User: The target is a luciferase-like domain-containing protein from Actinomycetes: MRDFSGRQGVVEEFSNRVEPHSAGLRDRLWYGAASRKSAVWAGANGFNLLSSSVIFPEADQEPDFARIQQSQIRAFREAAETSAQAHGQARVSQGLVVIPTDSASPGQREKYQRYVDERTPRTRAPQGARGMLFAADLIGTSDEIAEQLYAHAGFQEVDEVAFALPFSFDHEDYIQILTDIASKLGPALGWTPAEVRRDPQ

The starting design is a 76-residue minibinder: HDFDDFKMGSVEVENGNGRARIYAVEDDENVYVYVAVKYGLVFELVLKKGSEEEKEKAKKIIKIILDTLDKVFGKN

Folding the sequences together gives this model.
């Protein structure tokens, strides 16, 4: 096992590029794509897709993040199906900020809502010179979040969701959010915990 | 280069409590993504051009994530 405790993990070849042709016949590497063109490139070159929570709409697209994401994932899968560079099925992961409040205190709910409200304008219109569009955060009870996810066009296309956790929250917040995801949201989405093989000593 | 605003890759690490994956992402905006995976759940932290202090904070949060999951699903 390599030690990634900040000594090597963030600066590996990722700072410049990944060599898909030299590694494409092993486990698929993951490529983060924010545009249709890069998603197609990733599929054609035998990558798995990390569908970005920050994307670039194509010209004249309405700023509907979920639909744009759906189109990017579908383009990735079409390209992957015609690729001869990797074996195994191509996989897609999406990152979303998801904040279940089932067990949140009133103070926690207020803090979380401010965090989401502060970020909401960037989800409604393209931002910056390059026109970036951000994914909406999901906040509410686990049942409310599950309903939103089942209606999310991008969620319907992915193999897994990576739950993005706000970096600025407190330890107690992480415990509350993780517990609700594991014990409330997961079941609401029909997930069961995967078995972890831990060799008893 | 001009396919995306950032390039993605992955690094993996395993510890005695399960697996943690740390993705290093670098593009013109230098976004870093840290990932924790255990019990079939995937969590990520996204940093915009993190200092070494922020990177160390991210690793501590990854440990909190893994410890919390163990408390929810873990053995005694």
């Amino acid at each position: 096992m390599r030690d990634f405790s900040g000594r090597q993990g963030v600066v590996e070849e990722f700072s410049n590029r990944v060599e898909p042709h030299s590694a494409g016949l092993r486990d698929r590497l993951w490529y983060g794509a924010a545009s249709r063109k890069s998603a197609v490139w990733a599929g054609a070159n035998g990558f798995n897709l990390l569908s970005s929570s920050v994307i670039f709409p194509e010209a004249d697209q309405e700023p509907d993040f979920a639909r744009i994401q759906q189109s990017q994932i579908r383009a990735f899968r079409e390209a992957a199906e015609t690729s001869a560079q990797a074996h195994g099925q191509a996989r897609v992961s999406q990152g979303l900020v998801v904040i279940p409040t089932d067990s949140a205190s009133p103070g926690q709910r207020e803090k979380y809502q401010r965090y989401v409200d502060e970020r909401t304008p960037r989800t409604r219109a393209p931002q910056g010179a390059r026109g970036m569009l951000f994914a909406a955060d999901l906040i509410g009870t686990s049942d409310e979040i599950a309903e939103q996810l089942y209606a999310h066009a991008g969620f319907q296309e992915v193999d897994e969701v990576a739950f993005a956790l706000p970096f600025s929250f407190d330890h107690e917040d992480y415990i509350q959010i993780l517990t609700d995801i594991a014990s409330k949201l997961g079941p609401a989405l029909g997930w069961t915990p995967a078995e972890v093989r831990r060799d008893p000593q | 280069h001009d396919f995306d605003d950032f390039k993605m890759g992955s690094v993996e690490v395993e510890n005695g409590n399960g697996r943690a994956r740390i993705y290093a992402v670098e593009d013109d905006e230098n976004v870093y993504v840290y990932v924790a995976v255990k019990y079939g759940l995937v969590f990520e932290l996204v940093l915009k051009k993190g200092s070494e202090e922020e990177k160390e904070k991210a690793k501590k949060i990854i440990k909190i994530i893994l410890d919390t999951l163990d408390k929810v699903f873990g053995k005694n």

Where does it sit?

Expert: Its third strand forms backbone hydrogen bonds with target Phe163 and Leu165, while its helix covers target Phe167, Tyr174, Leu178 and Ala182. All structures here are computed models, and the binding outcomes are predictions drawn from them, not measurements.

User: What does the binder substitution Phe43Glu do?

Expert: It is predicted to impair binding greatly. Phe43, on the third strand, sits among target Phe163, Leu165, Leu178 and Ile181. With glutamate, the binder cannot be placed reliably, probably because burying a charge there is costly.

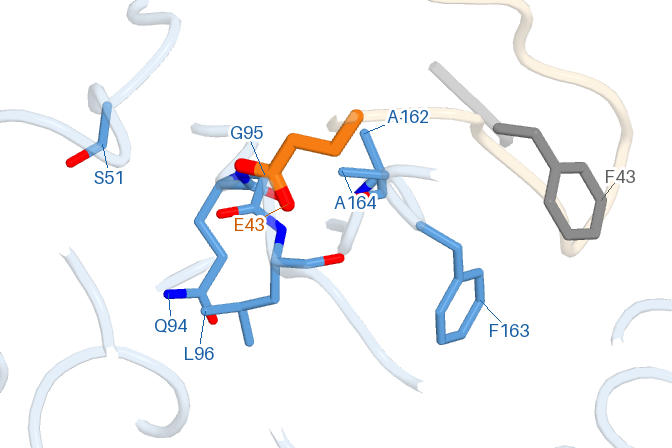
Phe43Glu overlaid on the earlier pose near target Ala162 and Phe163, with the old side chain gray, the new one orange and target residues blue. Each close-up shows one of several predicted models, with close polar atoms joined by dashes; the text follows the consensus of the predictions, so the two can differ.

User: What about Arg21Glu?

Expert: This candidate scores far above the start and becomes the working design. On the first strand, arginine has no stable contact, whereas glutamate meets target Val18. The binder shifts, bringing its Tyr34 against target Leu50 and Ala162 while giving up some other contacts. That repositioning may matter more than the local contact.

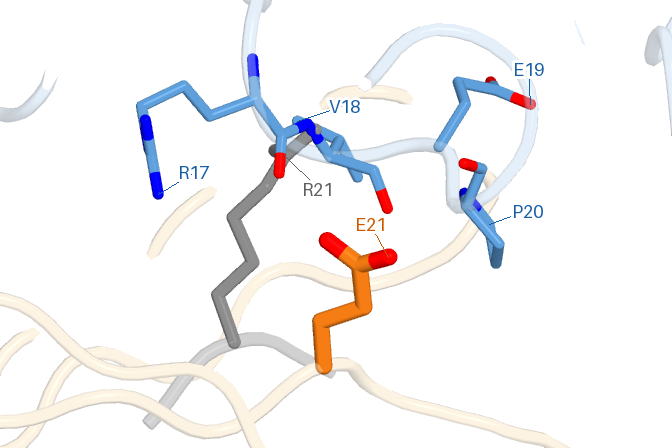
Arg21Glu near target Arg17 and Val18.

User: And His1Tyr with Glu21Val?

Expert: The pair is far inferior by the score. The previously free binder terminus grazes target Lys37 and Trp41, while position 21 trades target Val18 for a glancing touch on target Val11. Binder Tyr34 loses its contacts, but neither substitution can be blamed alone.

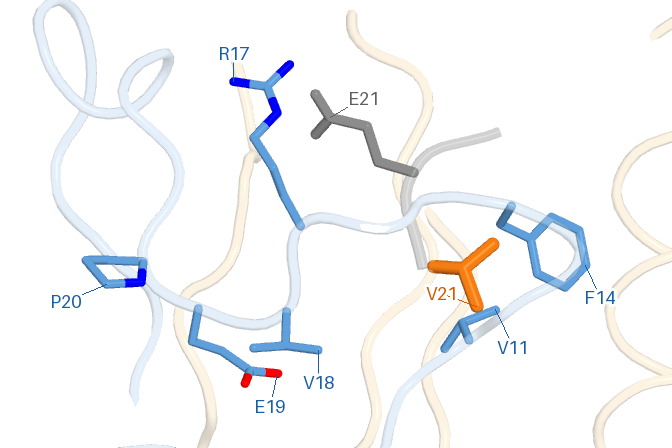
Glu21Val near target Val11 and Val18.

User: How do Met8Gly and Leu69His fare together?

Expert: They make a much poorer predicted binder. Loop position 8 goes from no persistent contact to brushing target His21, and helix position 69 loses its light touch on target Leu178 and Ala182. A looser loop or a polar ring beside nonpolar surface could be responsible.

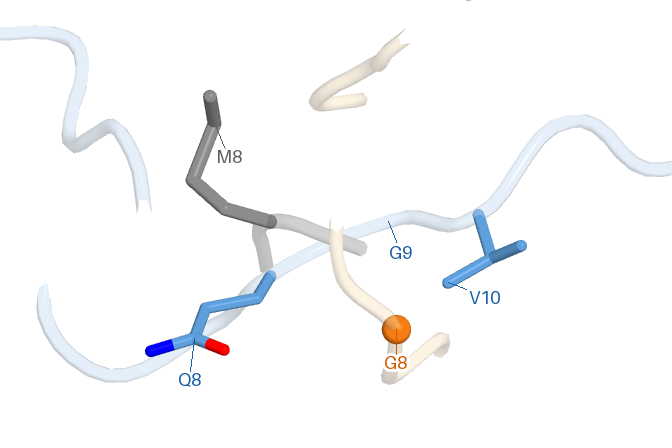
Met8Gly near target Gln8, Gly9 and Val10, with the old binder overlaid on the new pose.

User: What happens with Val42Ala?

Expert: It scores far below the working design. Alanine keeps the strand's contact with target Ala162 and its backbone bond to target Phe163, but binder Tyr34 leaves target Leu50 and Ala162. Valine's extra bulk may support that arrangement.

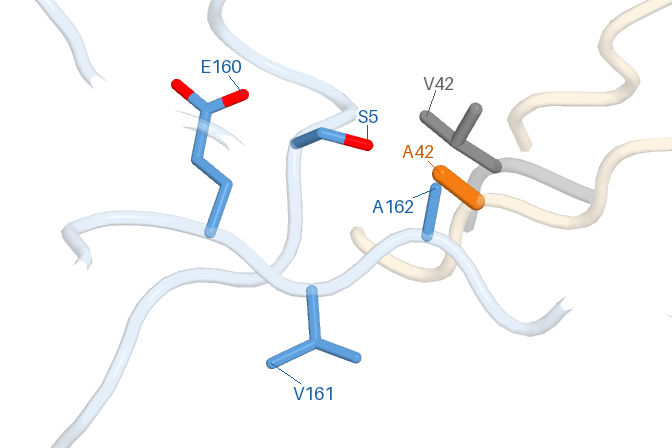
Val42Ala near target Val161 and Ala162.

User: And Glu44Leu plus Leu47Gln?

Expert: Together they are computed to be strongly unfavorable. Both strand positions keep their contacts, and Leu44 adds target Ala162. However, binder Tyr34 disengages and binder Glu54 leaves target Phe167, so the shifted pose seems to outweigh the local gain.

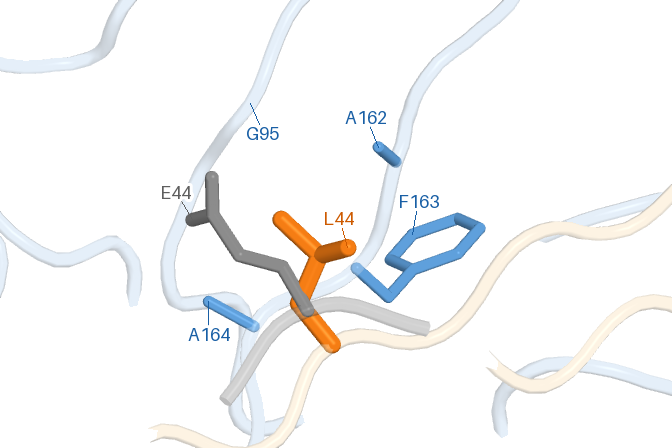
Glu44Leu near target Ala162 and Ala164.

User: What about Leu45Ile with Glu54Asp?

Expert: This pair is predicted to improve binding and joins Arg21Glu in the working design. Strand position 45 moves from target Leu165 to Phe167, a ring the shorter helix residue Asp54 still touches. Binder Phe3, Leu41 and Phe43 regain target Trp41, Ala182 and Ile181, respectively. Better nonpolar packing is a plausible cause, though the substitutions' roles cannot be separated.

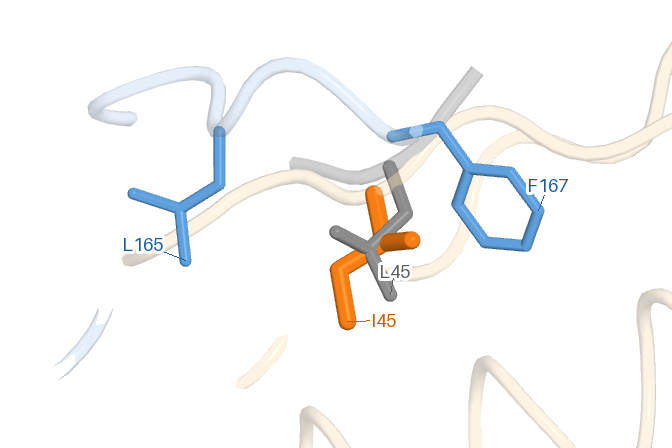
Leu45Ile near target Leu165 and Phe167.

User: How does Asp4Tyr with Tyr23Gln compare?

Expert: By the score, it is far inferior. Loop position 4 gains a contact with target Phe56, while first-strand position 23 has no lasting partner before or after. Binder Phe3, Tyr34 and Leu41 lose target Trp41, Ala162 and Ala182, respectively, which may outweigh new hydrogen bonds from the loop.

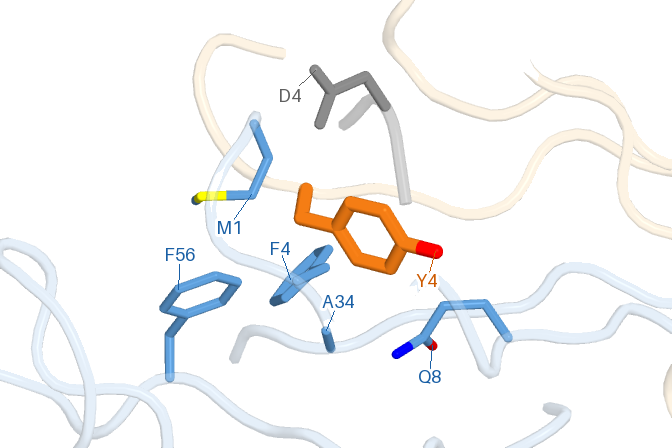
Asp4Tyr near target Ala34 and Phe56, with the old binder overlaid on the new pose.

User: And Phe43Lys with Ile61Val?

Expert: Binding is predicted to be greatly impaired, and no dependable pose emerges. Ile61 normally lies against target Phe167 and Tyr174, so shortening it may contribute. Still, the result echoes Phe43Glu, suggesting that the pocket around binder Phe43 disfavors either charge.

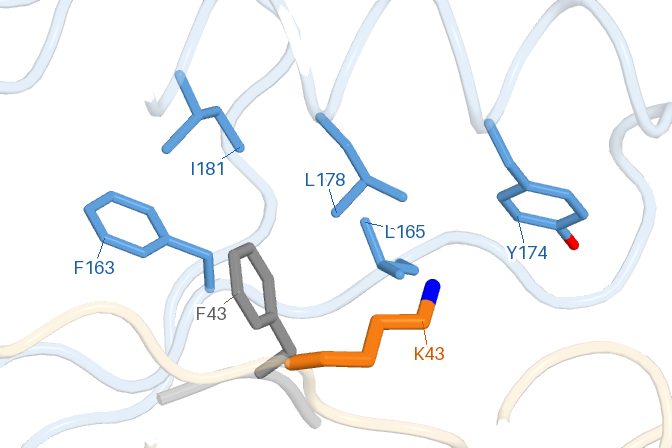
Phe43Lys overlaid on the earlier pose near target Phe163, Leu165, Leu178 and Ile181.

User: What does Tyr23Gln do alone?

Expert: It scores far below the working design. Neither side chain consistently touches the target, yet binder Phe3, Tyr34 and Leu41 lose the same contacts as in the earlier pair. Tyrosine may support the binder's own shape.

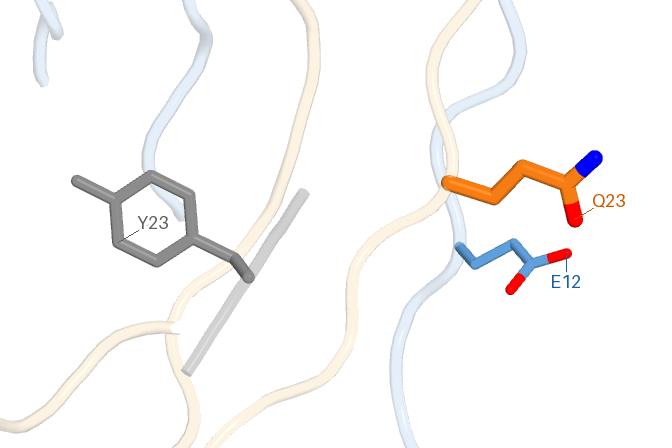
Tyr23Gln near target Glu12, with the old binder overlaid on the new pose.

User: And Asp4Tyr alone?

Expert: That is also a much poorer predicted binder. Aspartate has no stable partner, and tyrosine only skims target Gly32. Binder Tyr34 loses target Ala162, so the harm may be indirect.

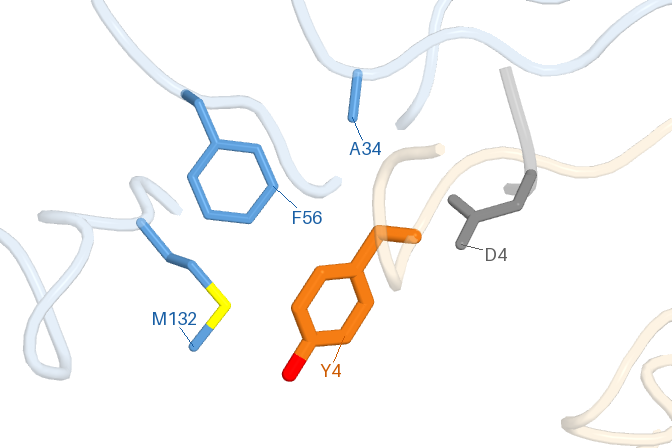
Asp4Tyr near target Ala34, Phe56 and Met132, with the old binder overlaid on the new pose.

User: What if Asp4Tyr comes with Phe6Met?

Expert: The candidate scores about level with the working design, which stays. Tyr4 now lies along target Gly32, Ala33 and Ala34, and position 6 moves from target Gly32 to Leu50. Methionine apparently offsets the tyrosine's penalty, perhaps because its flexibility lets the loop settle differently.

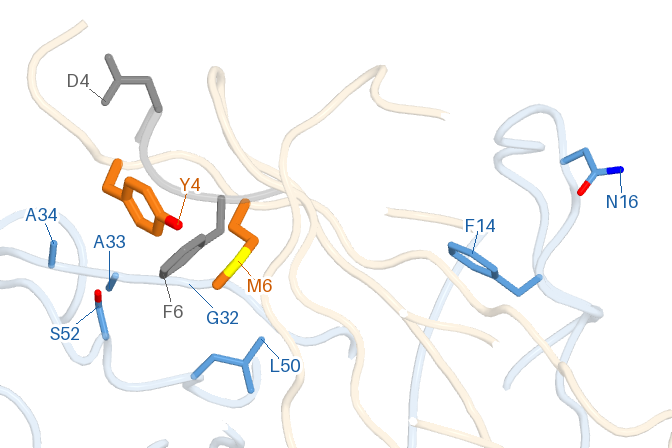
Asp4Tyr and Phe6Met near target Gly32, Ala33, Ala34 and Leu50.

User: How about Leu41Phe with Glu44Lys?

Expert: Predicted binding is essentially unchanged, and neither is kept. Phe41 retains target Ala182 and Trp191 and adds target Phe163, Ile181 and Gly186, but binder Phe73 loses target Trp191, possibly cancelling the gain. Lys44 preserves the backbone bonds, which need no particular side-chain charge.

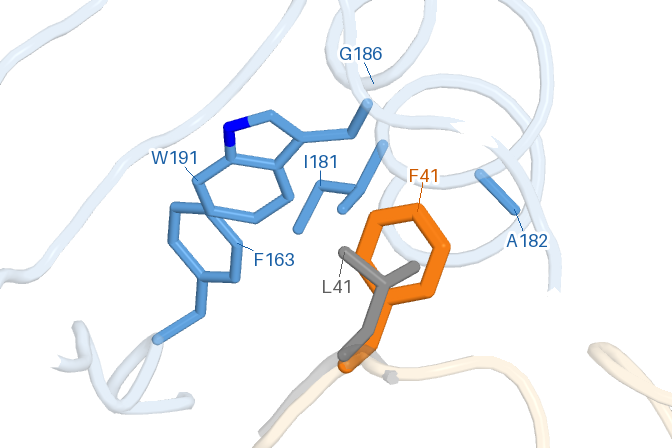
Leu41Phe near target Phe163, Ala182 and Trp191.

User: What does Met8Pro do?

Expert: It is computed to be highly unfavorable. In the current working design, Met8 rests on target Leu50. Proline loses that contact, and binder Phe3 and Tyr34 leave target Trp41 and Ala162, respectively. Its rigid ring may redirect the loop.

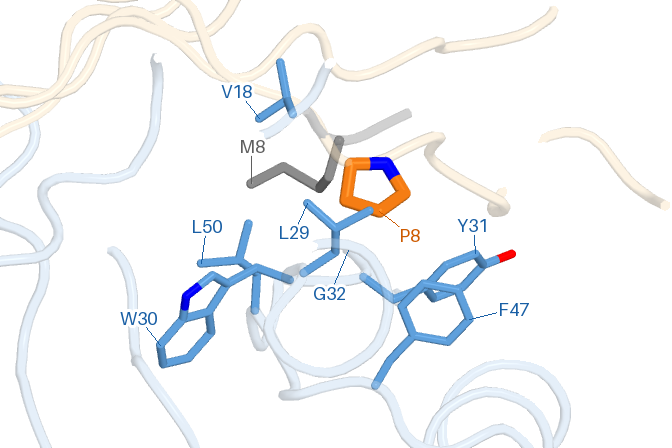
Met8Pro near target Tyr31 and Leu50.

User: And Phe6Met by itself?

Expert: It scores about the same and is not carried forward. Methionine touches target Gly32 as phenylalanine does, so an aromatic ring seems unnecessary here.

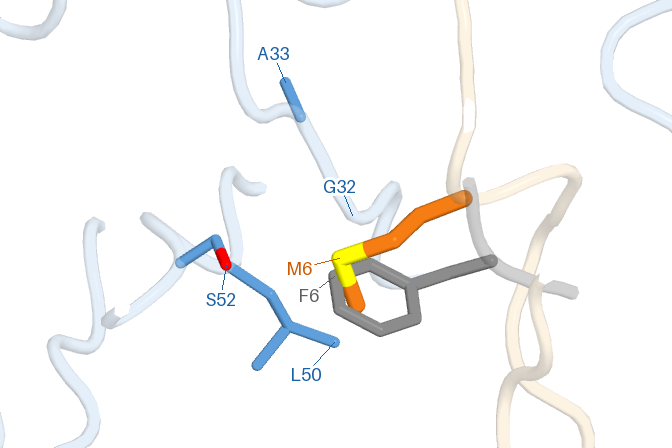
Phe6Met near target Gly32 and Leu50.

User: What about Phe6Ile with Leu41Phe?

Expert: The pair is computed to be roughly neutral, so the working design stands. Ile6 loses target Gly32, while Phe41 again reaches more of its pocket as binder Phe73 leaves target Trp191. Gains and losses may balance.

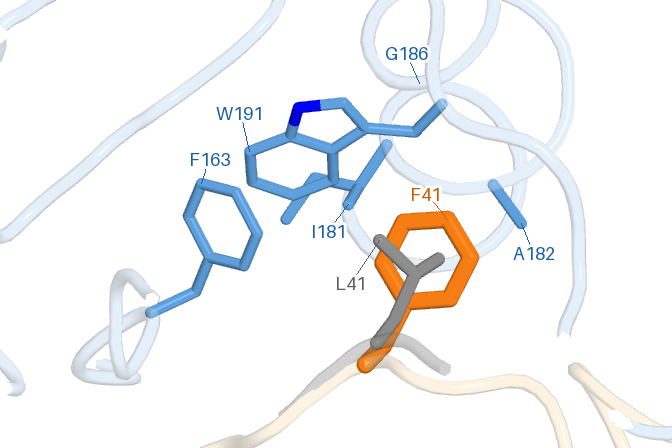
Leu41Phe near target Ile181, Gly186 and Trp191.

User: Which design is best overall?

Expert: The one carrying Arg21Glu, Leu45Ile and Glu54Asp scores far above the start and has a confidently modeled interface. Its sequence is: HDFDDFKMGSVEVENGNGRAEIYAVEDDENVYVYVAVKYGLVFEIVLKKGSEEDKEKAKKIIKIILDTLDKVFGKN

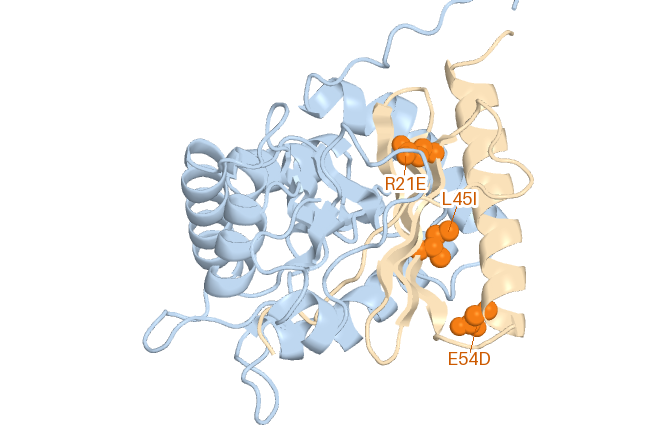
The final complex, with the target pale blue, the binder pale orange and side chains that differ from the start as orange spheres.

User: What does this target want from a binder?

Expert: The predictions favor a strand whose positions 42 and 44 hydrogen-bond to the backbone of target Phe163 and Leu165, with valine at 42 and phenylalanine filling the hydrophobic pocket from 43. Binder Ile45, Leu47, Asp54 and Ile61 surround target Phe167, while nonpolar helix residues Ile65, Leu69, Val72 and Phe73 cover the surface around target Leu178 and Ala182. Leucine or phenylalanine appears acceptable at binder position 41, as do several nonpolar residues at 6.

They also favor binder Glu21, Tyr23 and Met8, and a pose holding binder Tyr34 against target Leu50 and Ala162, an arrangement many poorer candidates disrupt. They disfavor charge at 43, alanine at 42, proline at 8, glutamine at 23, and tyrosine at 4 unless methionine accompanies it at 6.